Designing a minibinder against pyrroloquinoline quinone biosynthesis protein D

A phenylalanine, flanked by an aspartate and a second phenylalanine, sits on a strand of pyrroloquinoline quinone biosynthesis protein D from Sphingomonadales, the target of this 63-residue minibinder. All structures and binding changes described here are computed predictions, not experimental observations.

The target sequence: MTDALRKLDDTYSETAIDDEIVLMSLRSGDFFSLQGTARSIWLLIDGSRTRANIVAALAAEYGVEPGAIAPDLDAFVAELQGVGVLAGG

The starting binder: PPPPFATIRRIPPDGSSPDRRFPGRPLRPPKDFYEEARRNGLDPRREMKRYFDAVVAAARAAQ

The predicted pose of the binder on its target:
């Protein structure tokens, strides 16, 4: 529970357009698009899921070993932390 | 084989993207936006959110 990924809801705004989620940083005004797996990961971050929970869910969905997913998820989490919308950066 | 599962994609502020949802509009507020908001006694984050809402509304209306 304490390891759950956490969105910093007061740092961004988001909207769904077609099959994408568009985010804007409230600190920089930069816009970002989340499509496909990026969108799926973003939606899975609901305050209750850890990194490991999301790795397992994606691995099961794609039919691969968790170790094949983990580095990609870690890099994506770091991107979200780097732009300031996810805690822990 | 390449494992391209996820990345965030920054929407270019200069309109070079073929993203029709934001046709030809600047996707980024002016660089002095924060200074102006604070000088007027406004919360910069709230003003940035109002800007986002306006950009989204314009994009939806253009569809």
């Amino acid at each position: 529970m304490t390891d759950a990924l956490r969105k910093l809801d007061d740092t961004y705004s988001e909207t769904a357009i077609d099959d994408e989620i568009v985010l804007m940083s409230l600190r920089s005004g930069d816009f970002f698009s989340l499509q496909g797996t990026a969108r799926s990961i973003w939606l899975l971050i609901d305050g209750s899921r850890t990194r490991a929970n999301i790795v397992a869910a994606l691995a099961a969905e794609y039919g691969v070993e968790p170790g094949a997913i983990a580095p990609d998820l870690d890099a994506f989490v770091a991107e979200l932390q780097g732009v300031g919308v996810l805690a822990g950066g | 084989p390449p494992p391209p599962f996820a990345t965030i994609r920054r929407i270019p502020p200069d309109g070079s993207s073929p993203d029709r949802r934001f046709p030809g509009r600047p996707l980024r507020p002016p660089k002095d936006f924060y200074e102006e908001a604070r000088r007027n006694g406004l919360d910069p984050r709230r003003e940035m959110k109002r800007y986002f809402d306006a950009v989204v509304a314009a994009a939806r209306a253009a569809q």

The first variant carries F5Y, in a binder loop. The model cannot place the starting design reliably, so F5 has no known partners. Affinity is expected to stay about the same. The position of the binder remains uncertain with the added hydroxyl, and the running best is unchanged.

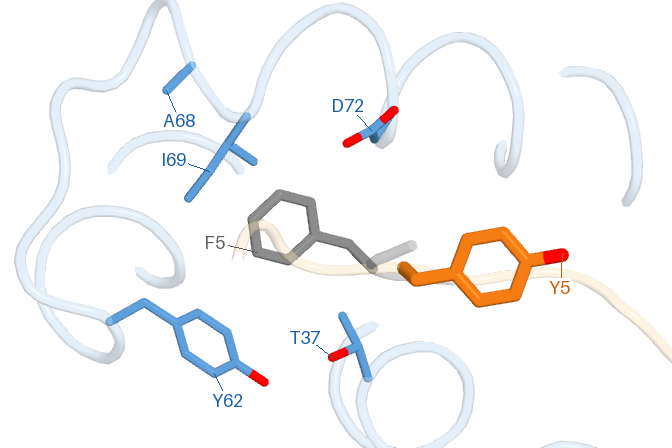
F5Y near target Y62, I69 and D72, with the old side chain gray, the new one orange and target residues blue. The close-ups each come from a single predicted structure, whose polar contacts are dashed; a bond that most other predictions lack is treated as absent in the text.

The next variant combines F5H with R45Y and K49R in the binder's second helix, again with no reliable earlier contacts. It is expected to enhance affinity and becomes the running best. A defined complex now emerges: H5 hydrogen-bonds to target D72, Y45 lies against target L26, and R49 touches the same leucine while hydrogen-bonding to target S13. Anchoring at two separate patches may settle the binder, although no single edit can be credited.

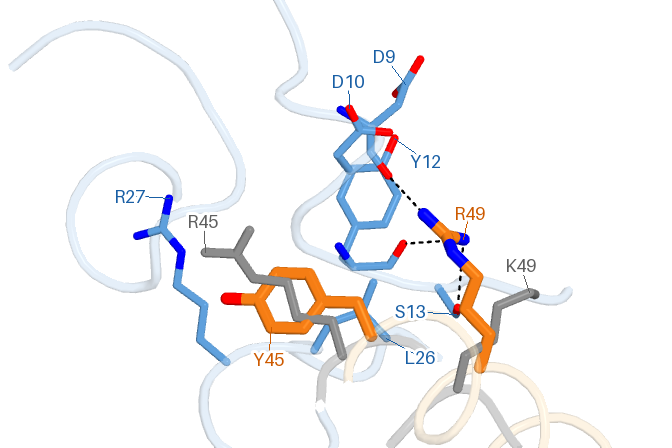
K49R and R45Y near target S13, L26 and R27.

P23S changes a loop proline that has no lasting contact with the target. The edit is expected to enhance affinity and is carried forward. The serine makes no lasting contact either, but binder Y34 now meets target R27. Any benefit is probably indirect, perhaps because the loop relaxes without the proline ring.

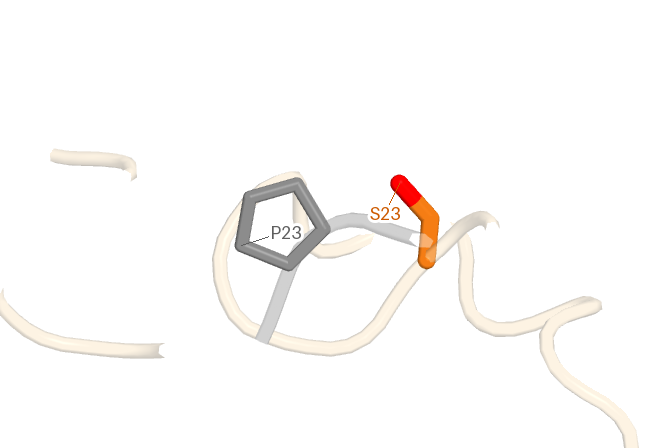
P23S, with no target residue close enough to draw.

T7R and F22R come together. Binder T7 hydrogen-bonds to target E79, and binder F22 rests against target V22. A large reduction in affinity is expected, and the running best stands. The binder no longer has a dependable placement. Both edits put a long, charged side chain in place of a neutral one, and this variant cannot separate their effects.

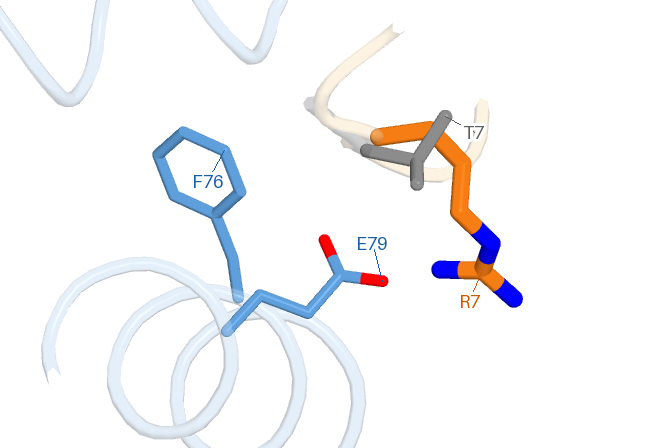
T7R near target F76 and E79.

Another variant joins F22R to Y45R and R60K. Besides the F22 contact with target V22, the edits concern Y45, which touches target L26 and R27, and R60, which hydrogen-bonds to target T15 and the backbone of A16. This set is expected to reduce affinity sharply and is dropped. The complex is again uncertain, and suspicion falls on F22R, the edit shared with the previous variant.

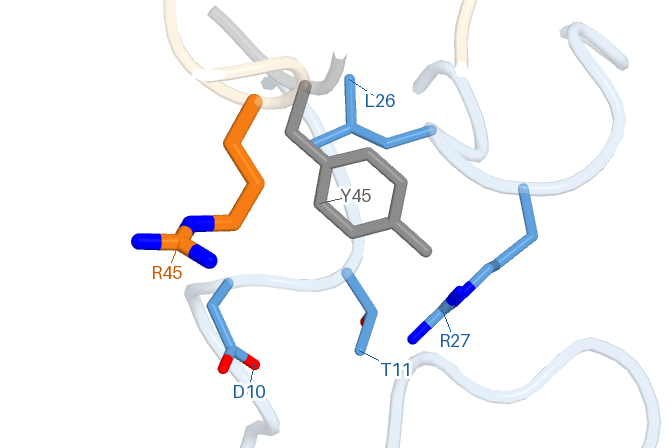
Y45R near target D10, L26 and R27.

F22R is then made alone, replacing the ring that meets target V22. It too is expected to reduce affinity greatly and is discarded. With no reliable complex, there are no new contacts to read, but a charged guanidinium is probably a poor neighbor for the valine. This edit suffices to explain both preceding losses, leaving its companions unjudged.

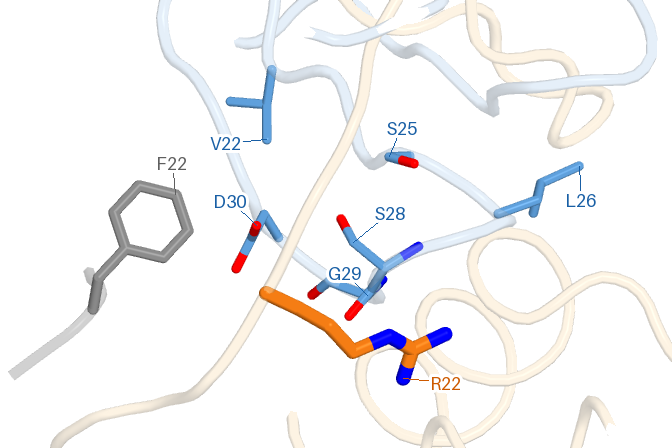
F22R near target V22, L26 and D30, with the variant laid onto the earlier design's pose.

The loop edits I8L, P26L and L27R follow. Binder I8 lies among target F32, L34 and E79, P26 has no persistent partner, and L27 touches target F31. Together they are expected to enhance affinity greatly, giving a new running best. L8 keeps the isoleucine's contacts, including a backbone hydrogen bond to target E79, and also reaches target L80 and V83. Binder L26 covers target V22 and F31, while R27 only grazes F31. Binder F22 now meets target I17, and the T7 hydrogen bond disappears. Fuller burial of two nonpolar patches is a plausible cause, though the credit cannot be divided.

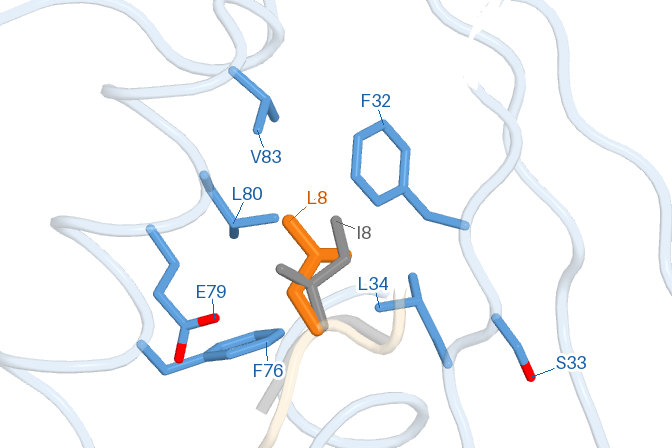
I8L among target F32, L34, F76, E79, L80 and V83.

Y45R, on its own, restores the starting residue where the tyrosine touches target L26 and R27. Enhanced affinity is expected, and the edit is kept. R45 retains the contact with target L26, and binder R49 gains a hydrogen bond to the backbone of target Y12. The flexible arginine may let the helix seat better while its methylene groups still cover the leucine.

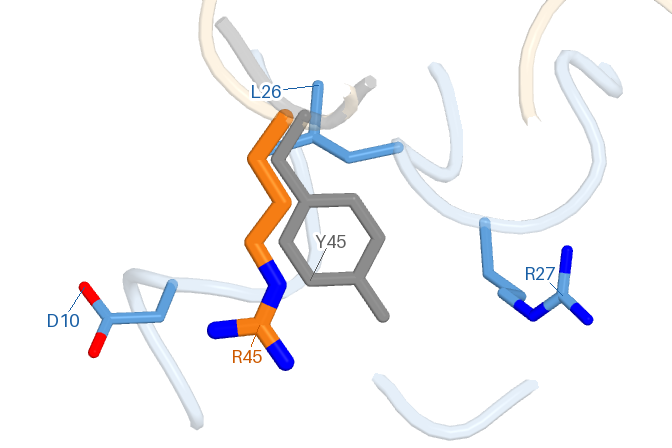
Y45R beside target D10, L26 and R27.

The next variant pairs P2G with Y51F. Binder P2 just brushes target V64, and Y51, in the second helix, leans on target F31. The pair is expected to reduce affinity substantially and is not retained. Neither new residue holds a contact. Despite some gains elsewhere, binder P3 and P4 lose interactions with target T37, and H5 fits less closely against target D72. A floppier N-terminus or the loss of the F31 contact could be responsible.

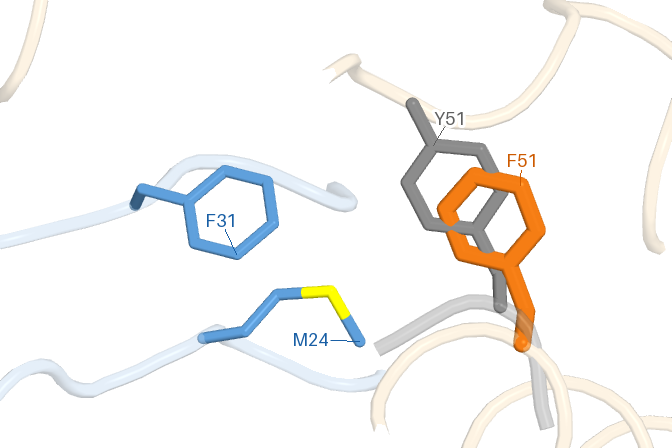
Y51F near target M24 and F31.

F52Y adds a hydroxyl to a helix residue nestled among target S13, E14, T15, M24 and F31. Affinity is expected to fall steeply, so the phenylalanine stays. The tyrosine does form hydrogen bonds, to target T15 and the backbone of T15 and V22. However, binder Y51 leaves target F31, binder R20 loses its salt bridge to target E20, and binder P3 parts from target T37. The pocket seems to accept the hydroxyl only by shifting the binder, so new hydrogen bonds need not bring a net gain.

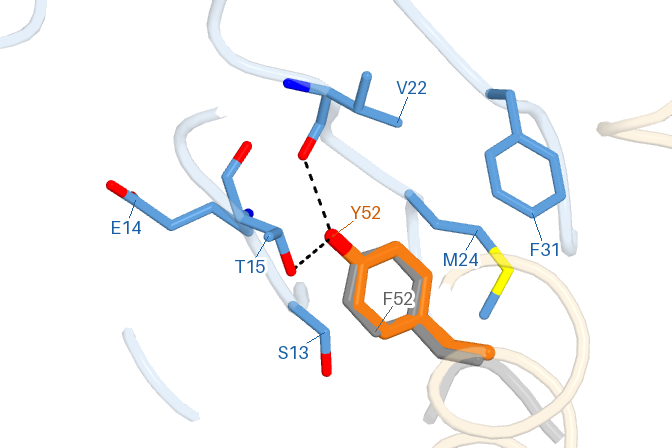
F52Y among target S13, E14, T15, V22, M24 and F31.

R9E and R60K are made together. Binder R9 pairs backbone to backbone with target S33, and R60 hydrogen-bonds to target T15 and the backbone of A16. The variant is expected to enhance affinity and becomes the running best. Both new residues preserve those bonds, and E9 also nestles against target S33. Yet binder I11 loses contact with target F32 and S33, and binder E35 loses a salt bridge to target R27. The contacts do not readily explain the gain.

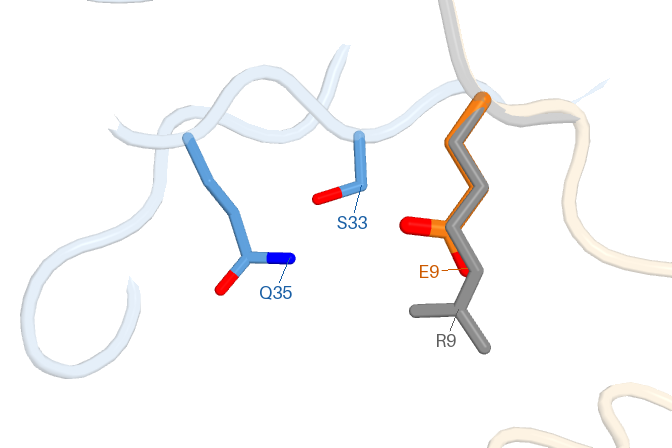
R9E beside target S33 and Q35.

L8S is combined with F52Y, altering the leucine among target F32, L34, L80 and V83 and the ring beside target M24 and F31. The expected result is a severe reduction in affinity, and neither edit is kept. The model can no longer position the binder. A small, polar serine presumably leaves the leucine's pocket unfilled, but F52Y is already unfavorable alone, so the serine's share is unknown.

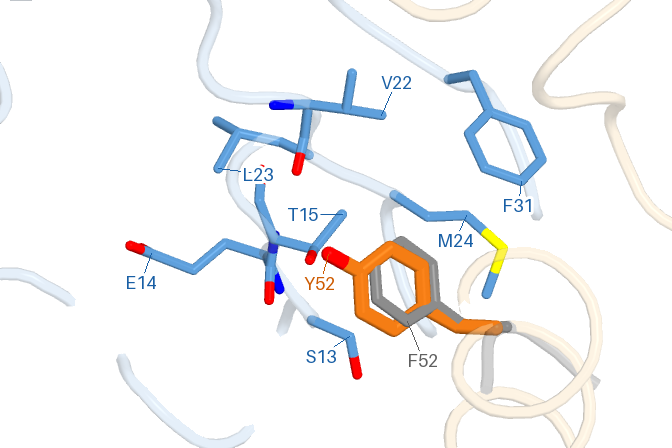
F52Y near target T15, M24 and F31, with the variant laid onto the earlier design's pose.

P4Q, M48H and F52M come next. Binder P4 lightly touches target T37 and D72, M48 lies over target M24 and L26, and F52 occupies its pocket beside target M24 and F31. These edits are expected to reduce affinity greatly and are set aside. No dependable complex remains. A polar imidazole and a flexible methionine may fit this nonpolar patch poorly, although a contribution from P4Q cannot be excluded.

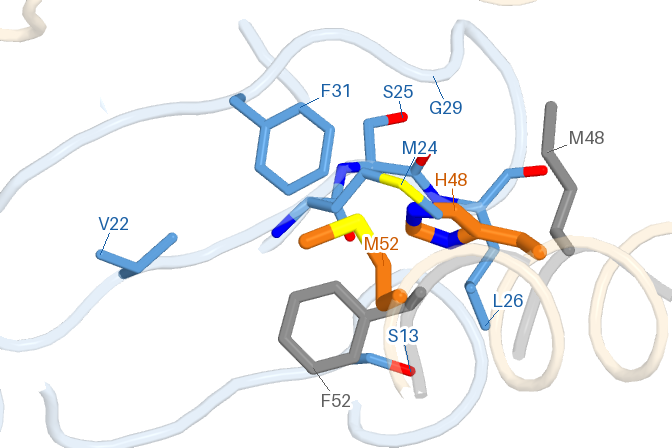
F52M and M48H near target M24, L26 and F31, with the variant laid onto the earlier design's pose.

A further variant carries A6V, L8F and R49L. Binder A6 sits against target T37, A38 and F76, with a backbone hydrogen bond to D72. Binder L8 fills its pocket, and R49 touches target L26. A large drop in affinity is expected, leaving the running best in place. L49 still meets target L26, but V6 lacks the backbone bond, and F8 reaches target F76 while losing V83 and the bond to E79. Binder H5 loses its hydrogen bond, and P3 leaves target Y62 and I69. Despite new contacts nearby, the bulkier side chains appear to displace the N-terminal segment, though no edit is isolated.

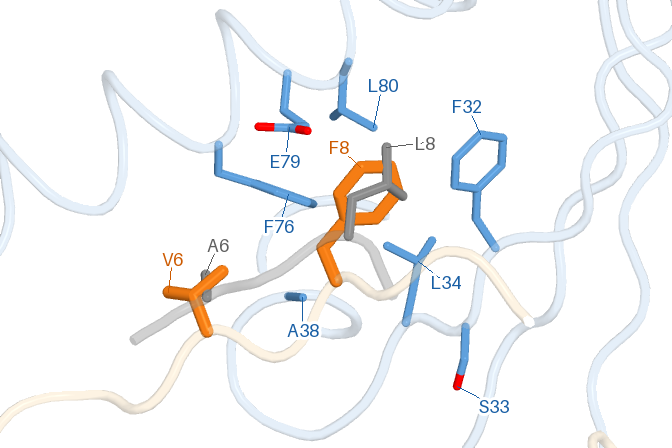
L8F and A6V near target F32, L34, A38, F76 and L80.

H5F replaces the histidine that touches and hydrogen-bonds to target D72. Little change in affinity is expected, and H5 is retained. The phenylalanine still lies against D72 without the bond, suggesting that this bond adds little.

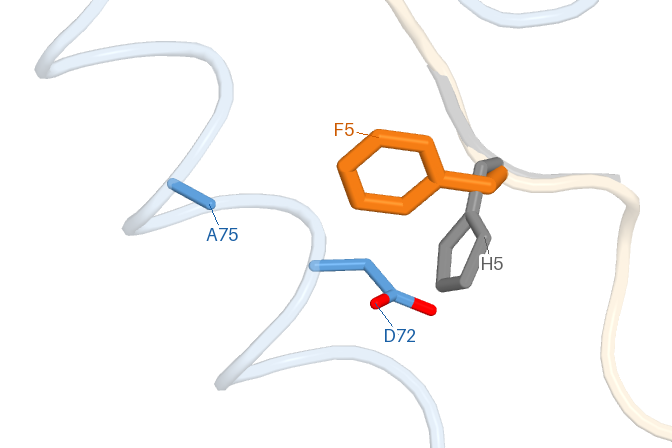
H5F beside target D72 and A75.

R27V shortens a binder side chain that only grazes target F31. Affinity is expected to be essentially unchanged, and the running best stands. The valine makes the same marginal contact, so this position probably contributes little directly.

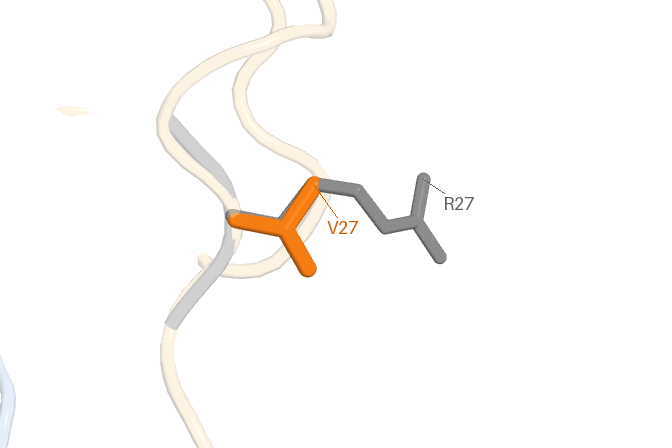
R27V, with no target residue close enough to draw.

The overall best design carries F5H, I8L, R9E, P23S, P26L, L27R, K49R and R60K. Its interface is modelled with confidence, and it is expected to bind far more strongly than the start.

The final binder: PPPPHATLERIPPDGSSPDRRFSGRLRRPPKDFYEEARRNGLDPRREMRRYFDAVVAAAKAAQ

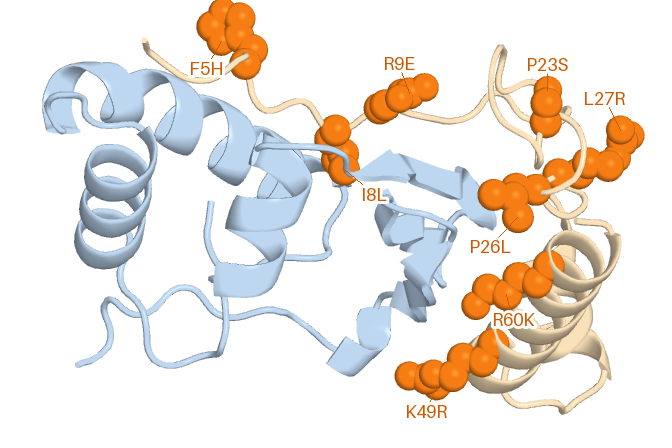
The final complex, with the target pale blue, the binder pale orange and side chains that differ from the start as orange spheres.

The predictions favor a binder that covers the nonpolar surfaces around target F31 and F32. Beside F32, they favor leucine at binder position 8, reaching target L34, L80 and V83, with a small alanine at position 6 and proline at position 3 against target Y62 and I69. Around F31, they favor phenylalanine at 52, methionine at 48 and nonpolar loop residues at 22 and 26. Backbone pairing of binder positions 9 and 11 with target S33 and F31 links these patches.

At the rim, the favored design sets binder R10, R20, R21 and R28 against target D18, E20 and D30, though these salt bridges are not tested directly. Binder R45 and R49 flank target L26, and K60 bonds to target T15. Positions 5 and 27 tolerate the alternatives tried. The predictions argue most clearly against arginine at 22 and a hydroxyl on the ring at 52, and more tentatively against extra bulk at 6 and 8 or polar replacements at 8 and 48.